Target, a DUF488 family protein from the Terrabacteria group: MHEITIGRIWDTSPSPLVFRVLVDRLWPRGIAKVRAPWDEWIKDAAPSTELRQWYGHNPERFPVFRDRYWQELTAREHQEPLNQLVRRAETQPLMLLTATKETEWSHLPILRDFLREIGHDHRN

Starting nanobody (VHH), numbered sequentially along the chain: QLQLVESGGGLVQAGGSLRLSCTASGSIGLMGWFRQGPGKEREFVAYILWRGGSTYYADSVKGRFTISRDNAKNTLYLQMNSLKSEDTAVYYCAALIYRGYIVMVWGKGTRVTVSS

Modelled complex:
């Protein structure tokens, strides 16, 4: 599995060697599709609308948000969007993108850690 | 073929403690516990990462349950304290692996009954 990194949509650099995926449930305001700095939008891997609204990007709520989002990622309905992300990371370096102000308090570190664990197979 | 074998279930009084174990037939990255109460859907309880040992809990068990693992023994543990009647369930060890597609592997489960 190739490297998985995280970033903001505003801080990405063009690279033919990195596959960039927006993982926000909502399309960022002010960005036309023809100017989008990502290769794919996989909104269904993002936190649910209810969880996103509850969290409100409040760092004091992050420990609870982290645990709840992890719970969502293990649910059956998230298997297909997660499969898409793992498949991309198998073929080239993957960058997960968000429009949120601070990536450290976003869902991206949690998703990155989840994908890294899935790609870590048992060893003999 | 990956196999998961749970043990440690039983009958316990409310307020009591119980420790579950799960032995895996191989080394796995992502392991966790799920449970299914009477008439309910199977629900997430806890996960622990192989790398770094970070832990994740459902709200309903946070502060009362502790997940841990012994990677040398391929063994996963769930320490359950301050048990409540709503914790009554069949507890399943689970592993999330990738074999060209994400697959959830389940143990057969171990029953926990919390009496008042």
């Amino acid at each position: 599995m190739h490297e998985i990194t995280i970033g903001r949509i505003w801080d990405t650099s063009p690279s033919p060697l990195v596959f960039r995926v927006l993982v926000d449930r909502l399309w960022p305001r002010g960005i036309a599709k023809v100017r989008a700095p990502w290769d794919e939008w996989i909104k269904d891997a993002a936190p649910s609308t209810e969880l996103r609204q509850w969290y409100g990007h409040n760092p004091e709520r992050f420990p609870v948000f982290r645990d709840r989002y992890w719970q969502e990622l293990t649910a059956r309905e998230h298997q297909e969007p997660l499969n898409q992300l793992v498949r991309r990371a198998e073929t080239q370096p993957l960058m997960l993108l968000t429009a949120t102000k601070e990536t450290e308090w976003s869902h991206l570190p949690i998703l990155r850690d989840f994908l890294r664990e899935i790609g870590h197979d048992h060893r003999n | 073929q990956l196999q998961l074998v749970e043990s440690g279930g039983g009958l316990v009084q409310a307020g009591g403690s119980l420790r579950l174990s799960c032995t895996a037939s191989g080394s796995i990255g992502l392991m966790g516990w799920f449970r299914q109460g009477p008439g309910k859907e199977r629900e997430f309880v806890a996960y622990i990462l192989w790398r770094g040992g970070s832990t994740y809990y459902a709200d309903s068990v946070k502060g009362r349950f502790t997940i841990s693992r012994d990677n040398a023994k391929n063994t996963l543990y769930l320490q359950m304290n301050s048990l409540k009647s709503e914790d009554t369930a069949v507890y399943y060890c689970a592993a999330l692996i990738y074999r060209g597609y994400i697959v959830m592997v389940w143990g057969k489960g171990t029953r926990v009954t919390v009496s008042s």

All structures and outcomes described here were predicted by computation, not measured.

## Candidate 1

By the model's reckoning, the Leu49→Lys/Arg99→Gln variant was a weaker binder than the starting design. Lys49 lay against target Trp70 and Glu117, as the leucine had, while position 99 made no steady contact in either form. Binder Ser27 lost its packing against target His122, and binder Thr55 its backbone hydrogen bond to target Arg66. A charge beside Trp70 may have been unfavorable, although the mutations were not tested separately.

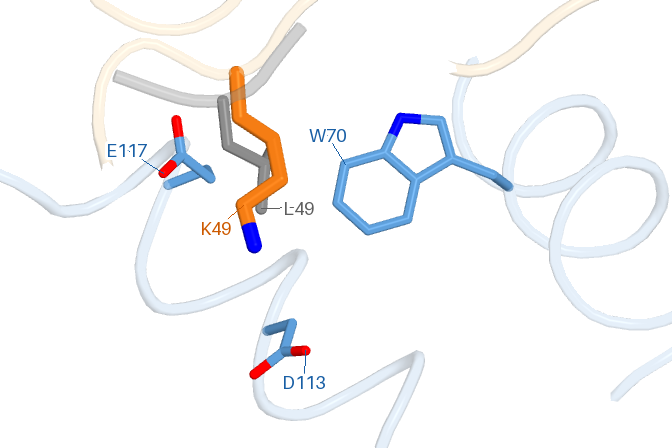
Leu49→Lys with target Trp70, Asp113 and Glu117, showing the old side chain in gray, the new one in orange and target residues in blue. Here and below, any dashes link polar atoms that lie close in one sampled model; only those that persist from model to model count as bonds in the text.

## Candidate 2

The predicted outcome of Tyr98→Trp was a more stable complex. The tyrosine had rested on target Val86, Glu90 and Ile118. Tryptophan kept these contacts, reached target Asn83 and Arg87, and hydrogen-bonded to Glu90. The backbone of binder Gly100 also bonded to Arg87, although binder Ser27 drew away from target His122. The larger indole probably covered more of this helical surface while offering a donor to the carboxylate. This candidate became the current lead.

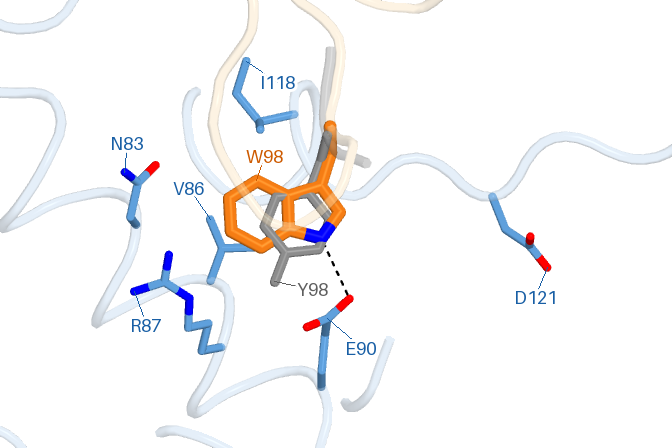
Tyr98→Trp with target Asn83, Val86, Arg87, Glu90 and Ile118.

## Candidate 3

Our model suggested that Ser27→Tyr had little effect on recognition of the target. Tyrosine packed against target His122, which serine had only grazed. That histidine lies in a loop near the end of the chain, where added contact may be worth little. The mutation was not retained.

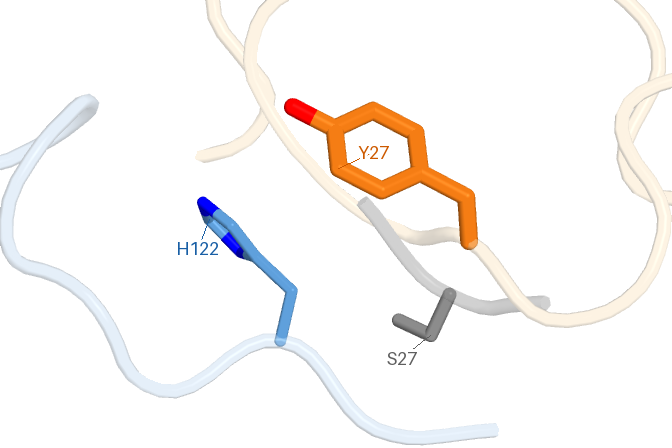
Ser27→Tyr with target His122.

## Candidate 4

Predicted affinity for the Tyr56→Arg variant fell far below that of the current lead. Tyrosine had hydrogen-bonded to target Arg66 and packed against both it and target Trp70. Arginine kept only the Arg66 packing and brought like charges together. Binder Leu30, Tyr47 and Thr55 also lost contacts, although binder Trp50 gained a hydrogen bond to target His120. Removing the phenolic ring was the likely cause, perhaps compounded by repulsion.

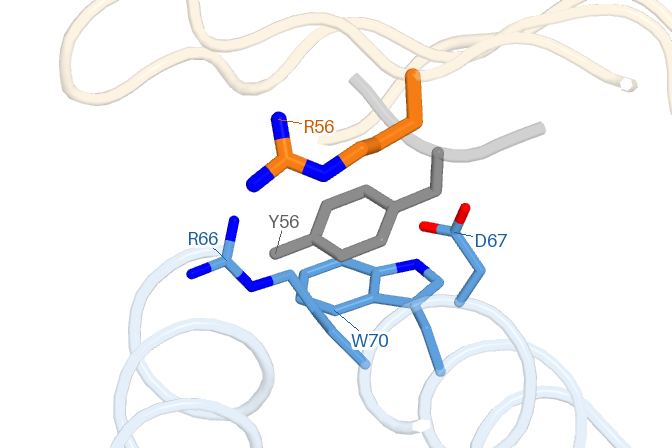
Tyr56→Arg with target Arg66, Asp67 and Trp70.

## Candidate 5

The modelled complex bearing Gly29→Asn/Ile97→Val was likely tighter than that of the current lead. Where glycine had offered no side chain, Asn29 hydrogen-bonded to the target backbone at Glu117 and His120. Binder Leu30 and Arg51 gained packing against target Ile118 and Glu117, respectively, and the backbone of binder Tyr57 bonded to target Asp67. Position 97 had no lasting contact before or after, so Asn29 was the more plausible contributor, though it was not isolated. Both mutations were carried forward.

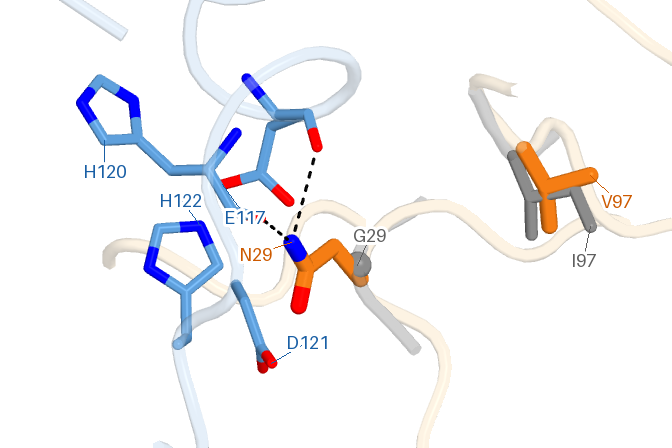
Gly29→Asn/Ile97→Val with target Glu117, His120, Asp121 and His122.

## Candidate 6

Next came Leu49→Glu/Gly100→Thr, which was expected to worsen binding greatly. The variant could not be placed reliably on the target, so its contacts were unknown. In the current lead, binder Leu49 lay against target Trp70 and Glu117, and the backbone of binder Gly100 bonded to target Arg87. Glutamate may have put charge into a site better suited to nonpolar packing, or threonine may have restricted a backbone that needed glycine's flexibility.

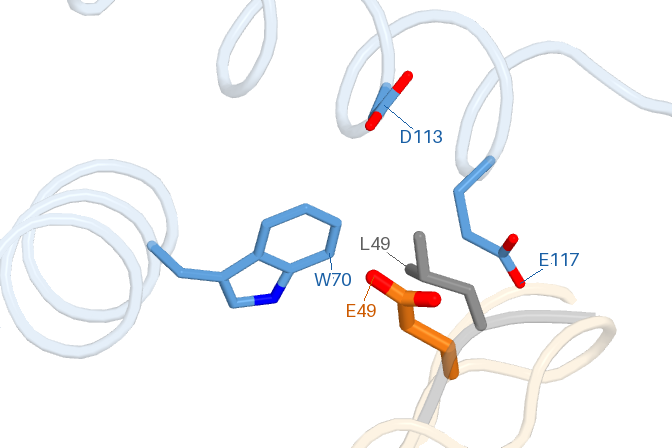
Leu49→Glu with target Trp70, Asp113 and Glu117.

## Candidate 7

By the model's estimate, the Ser27→Asp/Arg51→Tyr/Tyr56→Asn/Ile102→Asn variant bound far more weakly than the current lead. No dependable binding mode emerged. Previously, binder Tyr56 had covered target Arg66 and Trp70, binder Ile102 had engaged target Leu82 and Asn83, and binder Arg51 had held target Glu117, while Ser27 was peripheral. Replacing packing residues with small, polar asparagines was a plausible cause, but no single mutation could be blamed.

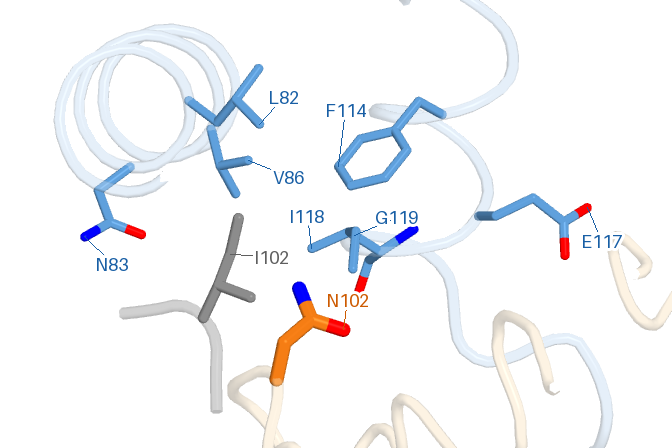
Ile102→Asn, with the variant laid onto the earlier design's pose, near target Leu82, Asn83, Phe114 and Ile118.

## Candidate 8

The computed outcome of Leu30→Ile/Trp50→Arg/Tyr101→Glu/Met104→Asn was stabilization of the complex. Ile30 kept the leucine's contacts with target Trp70, Phe114, Glu117 and Ile118, and Arg50 preserved a backbone hydrogen bond to Glu117. Binder positions 101 and 104 still only skimmed the target. Elsewhere, binder Asn29 gained packing against target Glu117, and binder Leu96 against target Thr74. The mutated residues' own contacts did not explain the gain. This candidate became the current lead with all four mutations.

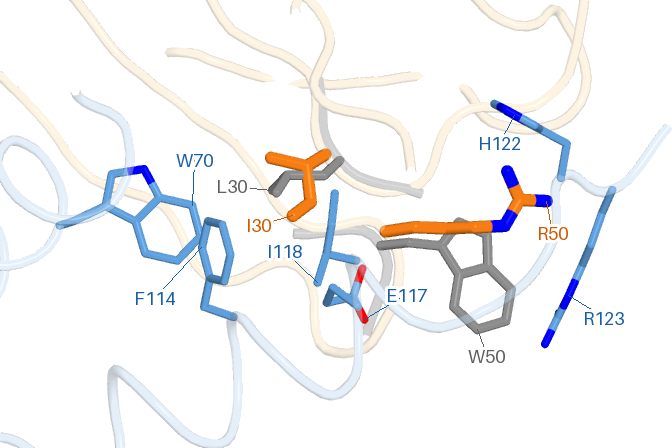
Leu30→Ile/Trp50→Arg with target Trp70, Phe114, Glu117 and Ile118.

## Candidate 9

Our model suggested that Ser27→Tyr/Arg51→Lys/Trp98→Gln/Ile102→Leu severely hindered recognition. The variant's placement was too uncertain to assign contacts. In the current lead, binder Trp98 spanned target Asn83, Val86, Arg87, Glu90 and Ile118, a surface that glutamine could hardly have covered. The changes at binder Arg51, beside target Glu117 and His120, and at binder Ile102, beside target Leu82 and Phe114, may also have contributed.

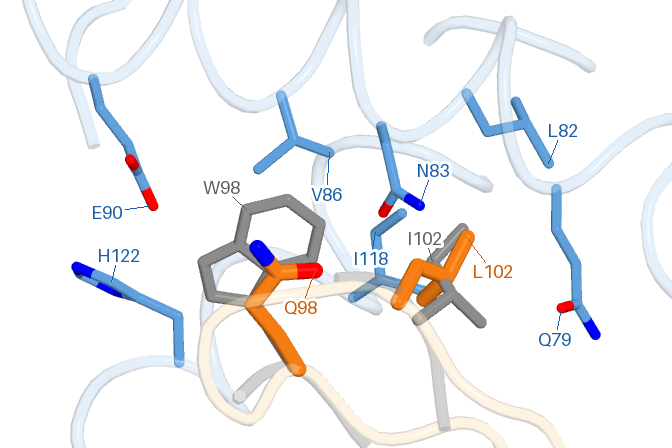
Trp98→Gln/Ile102→Leu with target Gln79, Leu82, Asn83, Val86, Glu90 and Ile118.

## Candidate 10

Predicted affinity for the Tyr47→Glu/Arg50→Met/Arg51→Pro/Ser54→Ile variant went down relative to the current lead. Glu47 exchanged aromatic packing on target Trp70 for a hydrogen bond. Binder positions 50 and 51 lost their backbone bonds to target Glu117, and position 51 also let go of target His120. Position 54 stayed marginal, while binder Asn29 traded its bond to the Glu117 backbone for one to the side chain. Proline, which lacks an amide hydrogen, may have disrupted this network, though its effect was not isolated.

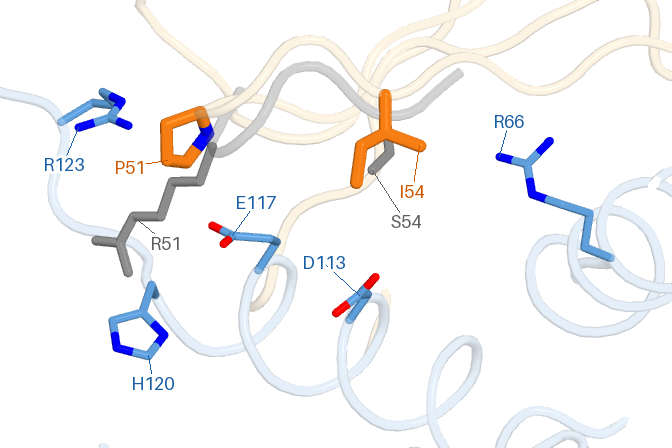
Arg51→Pro/Ser54→Ile with target Arg66, Asp113, Glu117 and His120.

## Candidate 11

The modelled complex bearing Arg51→Trp was likely about as tight as that of the current lead. Tryptophan retained the backbone hydrogen bond to target Glu117 and the packing against target Glu117 and His120, losing only the side-chain bond to His120. Backbone geometry and packing therefore seemed to matter more here than positive charge. Arg51 was kept.

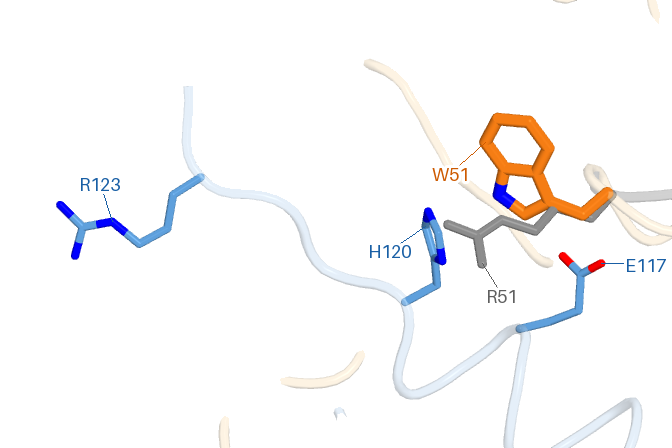
Arg51→Trp with target Glu117, His120 and Arg123.

## Candidate 12

Next came Tyr56→Val, which was predicted to worsen binding sharply. Valine touched target Asp67 and Trp70 but gave up the tyrosine's packing and hydrogen bond with target Arg66. The backbones of binder Arg50 and Tyr57 lost their bonds to target Glu117 and Asp67, and binder Phe44 left Trp70. Because a neutral replacement also fared badly, the earlier result with arginine probably reflected more than charge repulsion.

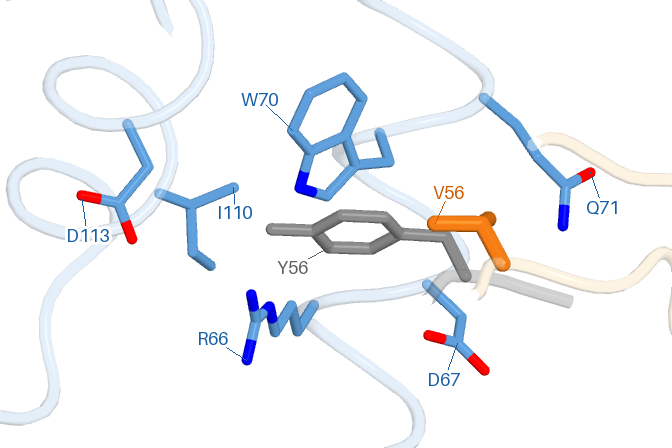
Tyr56→Val with target Arg66, Asp67 and Trp70.

## Candidate 13

By the model's reckoning, the Ile30→Tyr variant was a far weaker binder than the current lead. Isoleucine had fitted against the hydrophobic patch of target Trp70, Phe114 and Ile118, whereas tyrosine retained only the contact with target Glu117. Binder Asn29 and Arg51 lost their hydrogen bonds to Glu117, and new packing by binder Phe34 and Asp59 did not compensate. The ring was probably too large for this site.

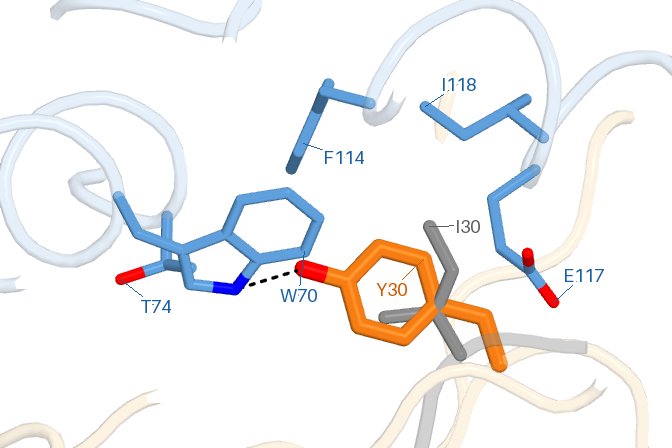
Ile30→Tyr with target Trp70, Phe114, Glu117 and Ile118.

## Candidate 14

The predicted outcome of Val97→Ile/Ile102→Leu was a less stable complex. Leu102 kept the isoleucine's contacts with target Gln79, Leu82, Asn83 and Phe114 and added target Ile118, with which binder position 97 lost a glancing contact. Farther away, binder Tyr57 and Lys62 lost hydrogen bonds to target Asp67 and Pro63, and binder Leu96 left target Thr74. The local contacts did not account for the decline, but altered side-chain shapes may have changed how the binder sat.

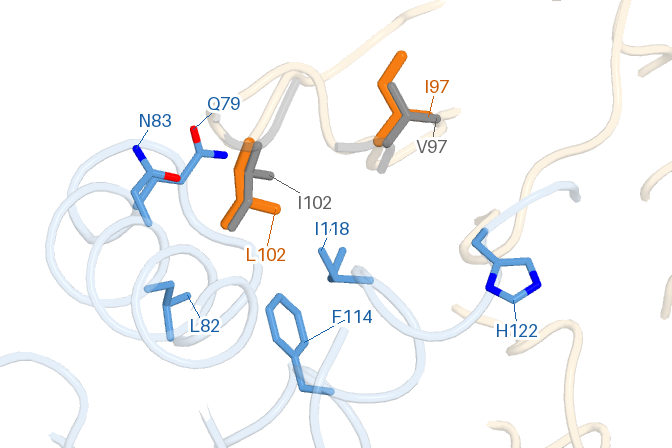
Val97→Ile/Ile102→Leu with target Gln79, Leu82, Asn83, Phe114 and Ile118.

## Candidate 15

Our model suggested that Ser27→Phe/Tyr56→Leu strongly hindered recognition. Phe27 settled against target His122, but Leu56 touched only target Asp67, abandoning target Arg66 and Trp70. Binder Thr55 and Phe44 lost contacts with those same two residues, while binder Asn29 and Leu96 gained contacts with target Ile118. Since an aromatic residue at position 27 had earlier been neutral, losing Tyr56 was the likelier cause.

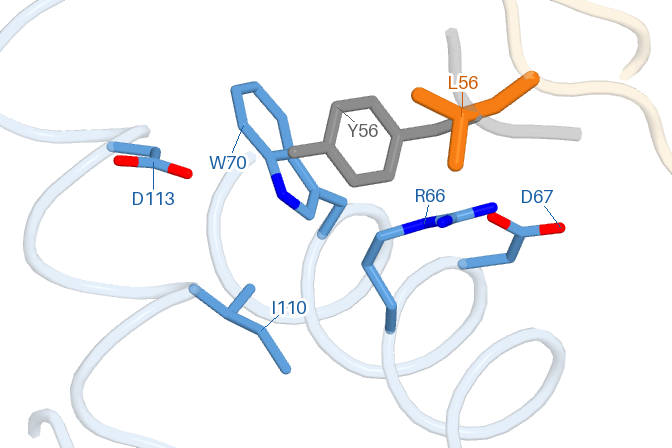
Tyr56→Leu with target Arg66, Asp67 and Trp70.

## Candidate 16

Predicted affinity for the Leu96→Gly variant dropped steeply from that of the current lead. Leucine had rested on target Thr74 and Phe114, whereas glycine made no persistent contact, and the binder shifted on the target. Binder Asn29 lost its hold on target Glu117, and binder Ile30 separated from target Trp70. The leucine side chain appeared to help fix the orientation of the whole interface.

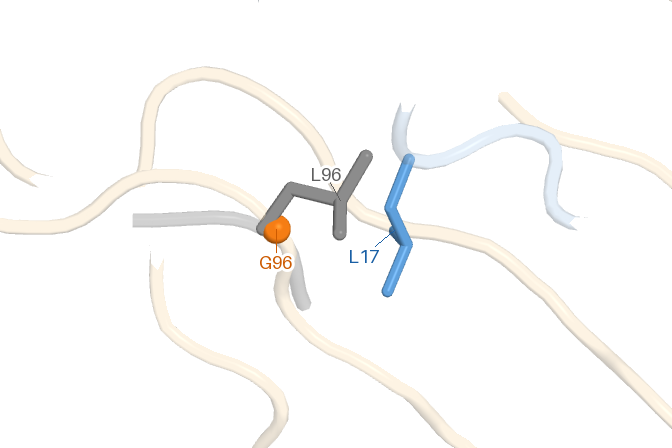
Leu96→Gly, with the old binder laid onto the new pose and target Leu17 drawn.

## Candidate 17

The modelled complex bearing Asn104→Gln was likely no different in stability from that of the current lead. Asparagine had only brushed target Gln79, and the longer amide found no steady partner. Binder Asn29 gained a hydrogen bond to the backbone of target His120 without evident benefit. Position 104 seemed peripheral, and the mutation was not retained.

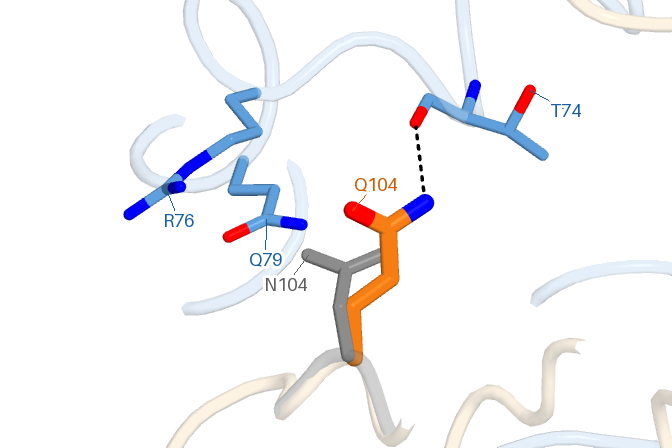
Asn104→Gln with target Thr74, Arg76 and Gln79.

## Final design and predicted preferences

Candidate 8 was the best design overall and was predicted to bind far better than the starting nanobody. It carried Gly29→Asn/Leu30→Ile/Trp50→Arg/Ile97→Val/Tyr98→Trp/Tyr101→Glu/Met104→Asn.

Final sequence: QLQLVESGGGLVQAGGSLRLSCTASGSINIMGWFRQGPGKEREFVAYILRRGGSTYYADSVKGRFTISRDNAKNTLYLQMNSLKSEDTAVYYCAALVWRGEIVNVWGKGTRVTVSS

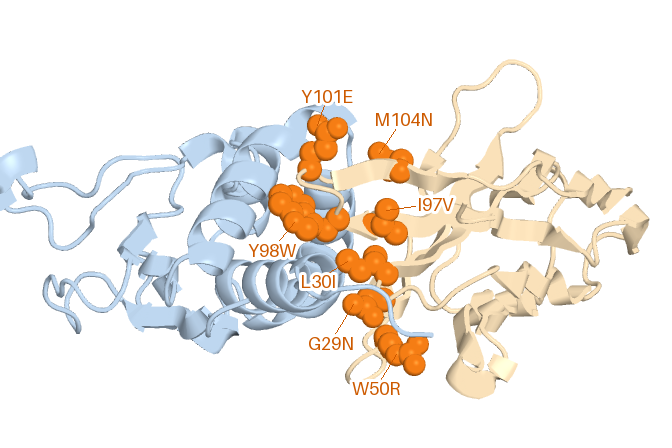
The final complex, with the target in pale blue, the binder in pale orange and the side chains that differ from the start as orange spheres.

The predictions favored an aliphatic center, formed by binder Ile30, Leu49, Leu96 and Ile102, over the helical surface around target Trp70, Thr74, Leu82, Phe114 and Ile118, supported by binder Phe44 and Tyr47. On either side they favored aromatic residues able to form hydrogen bonds: binder Tyr56 against target Arg66 and Trp70, and binder Trp98 along the target helix from Asn83 to Glu90. The preferred polar contacts ran from the amide of binder Asn29 and the backbone of binder positions 50 and 51 to target Glu117. Salt bridges from binder Asp59 and Lys62 to target Arg68 and Asp67 were present in both the starting and final designs but were never probed by mutation.

The predictions argued most clearly against replacing binder Tyr56, putting a bulky ring at position 30, or removing the side chain at position 96. With less certainty, because these mutations came in combinations, they disfavored charge at binder position 49, proline at 51, glutamine at 98, and replacement of Gly100 or Ile102. Single changes at binder positions 27, 51 and 104 were tolerated but brought no predicted gain.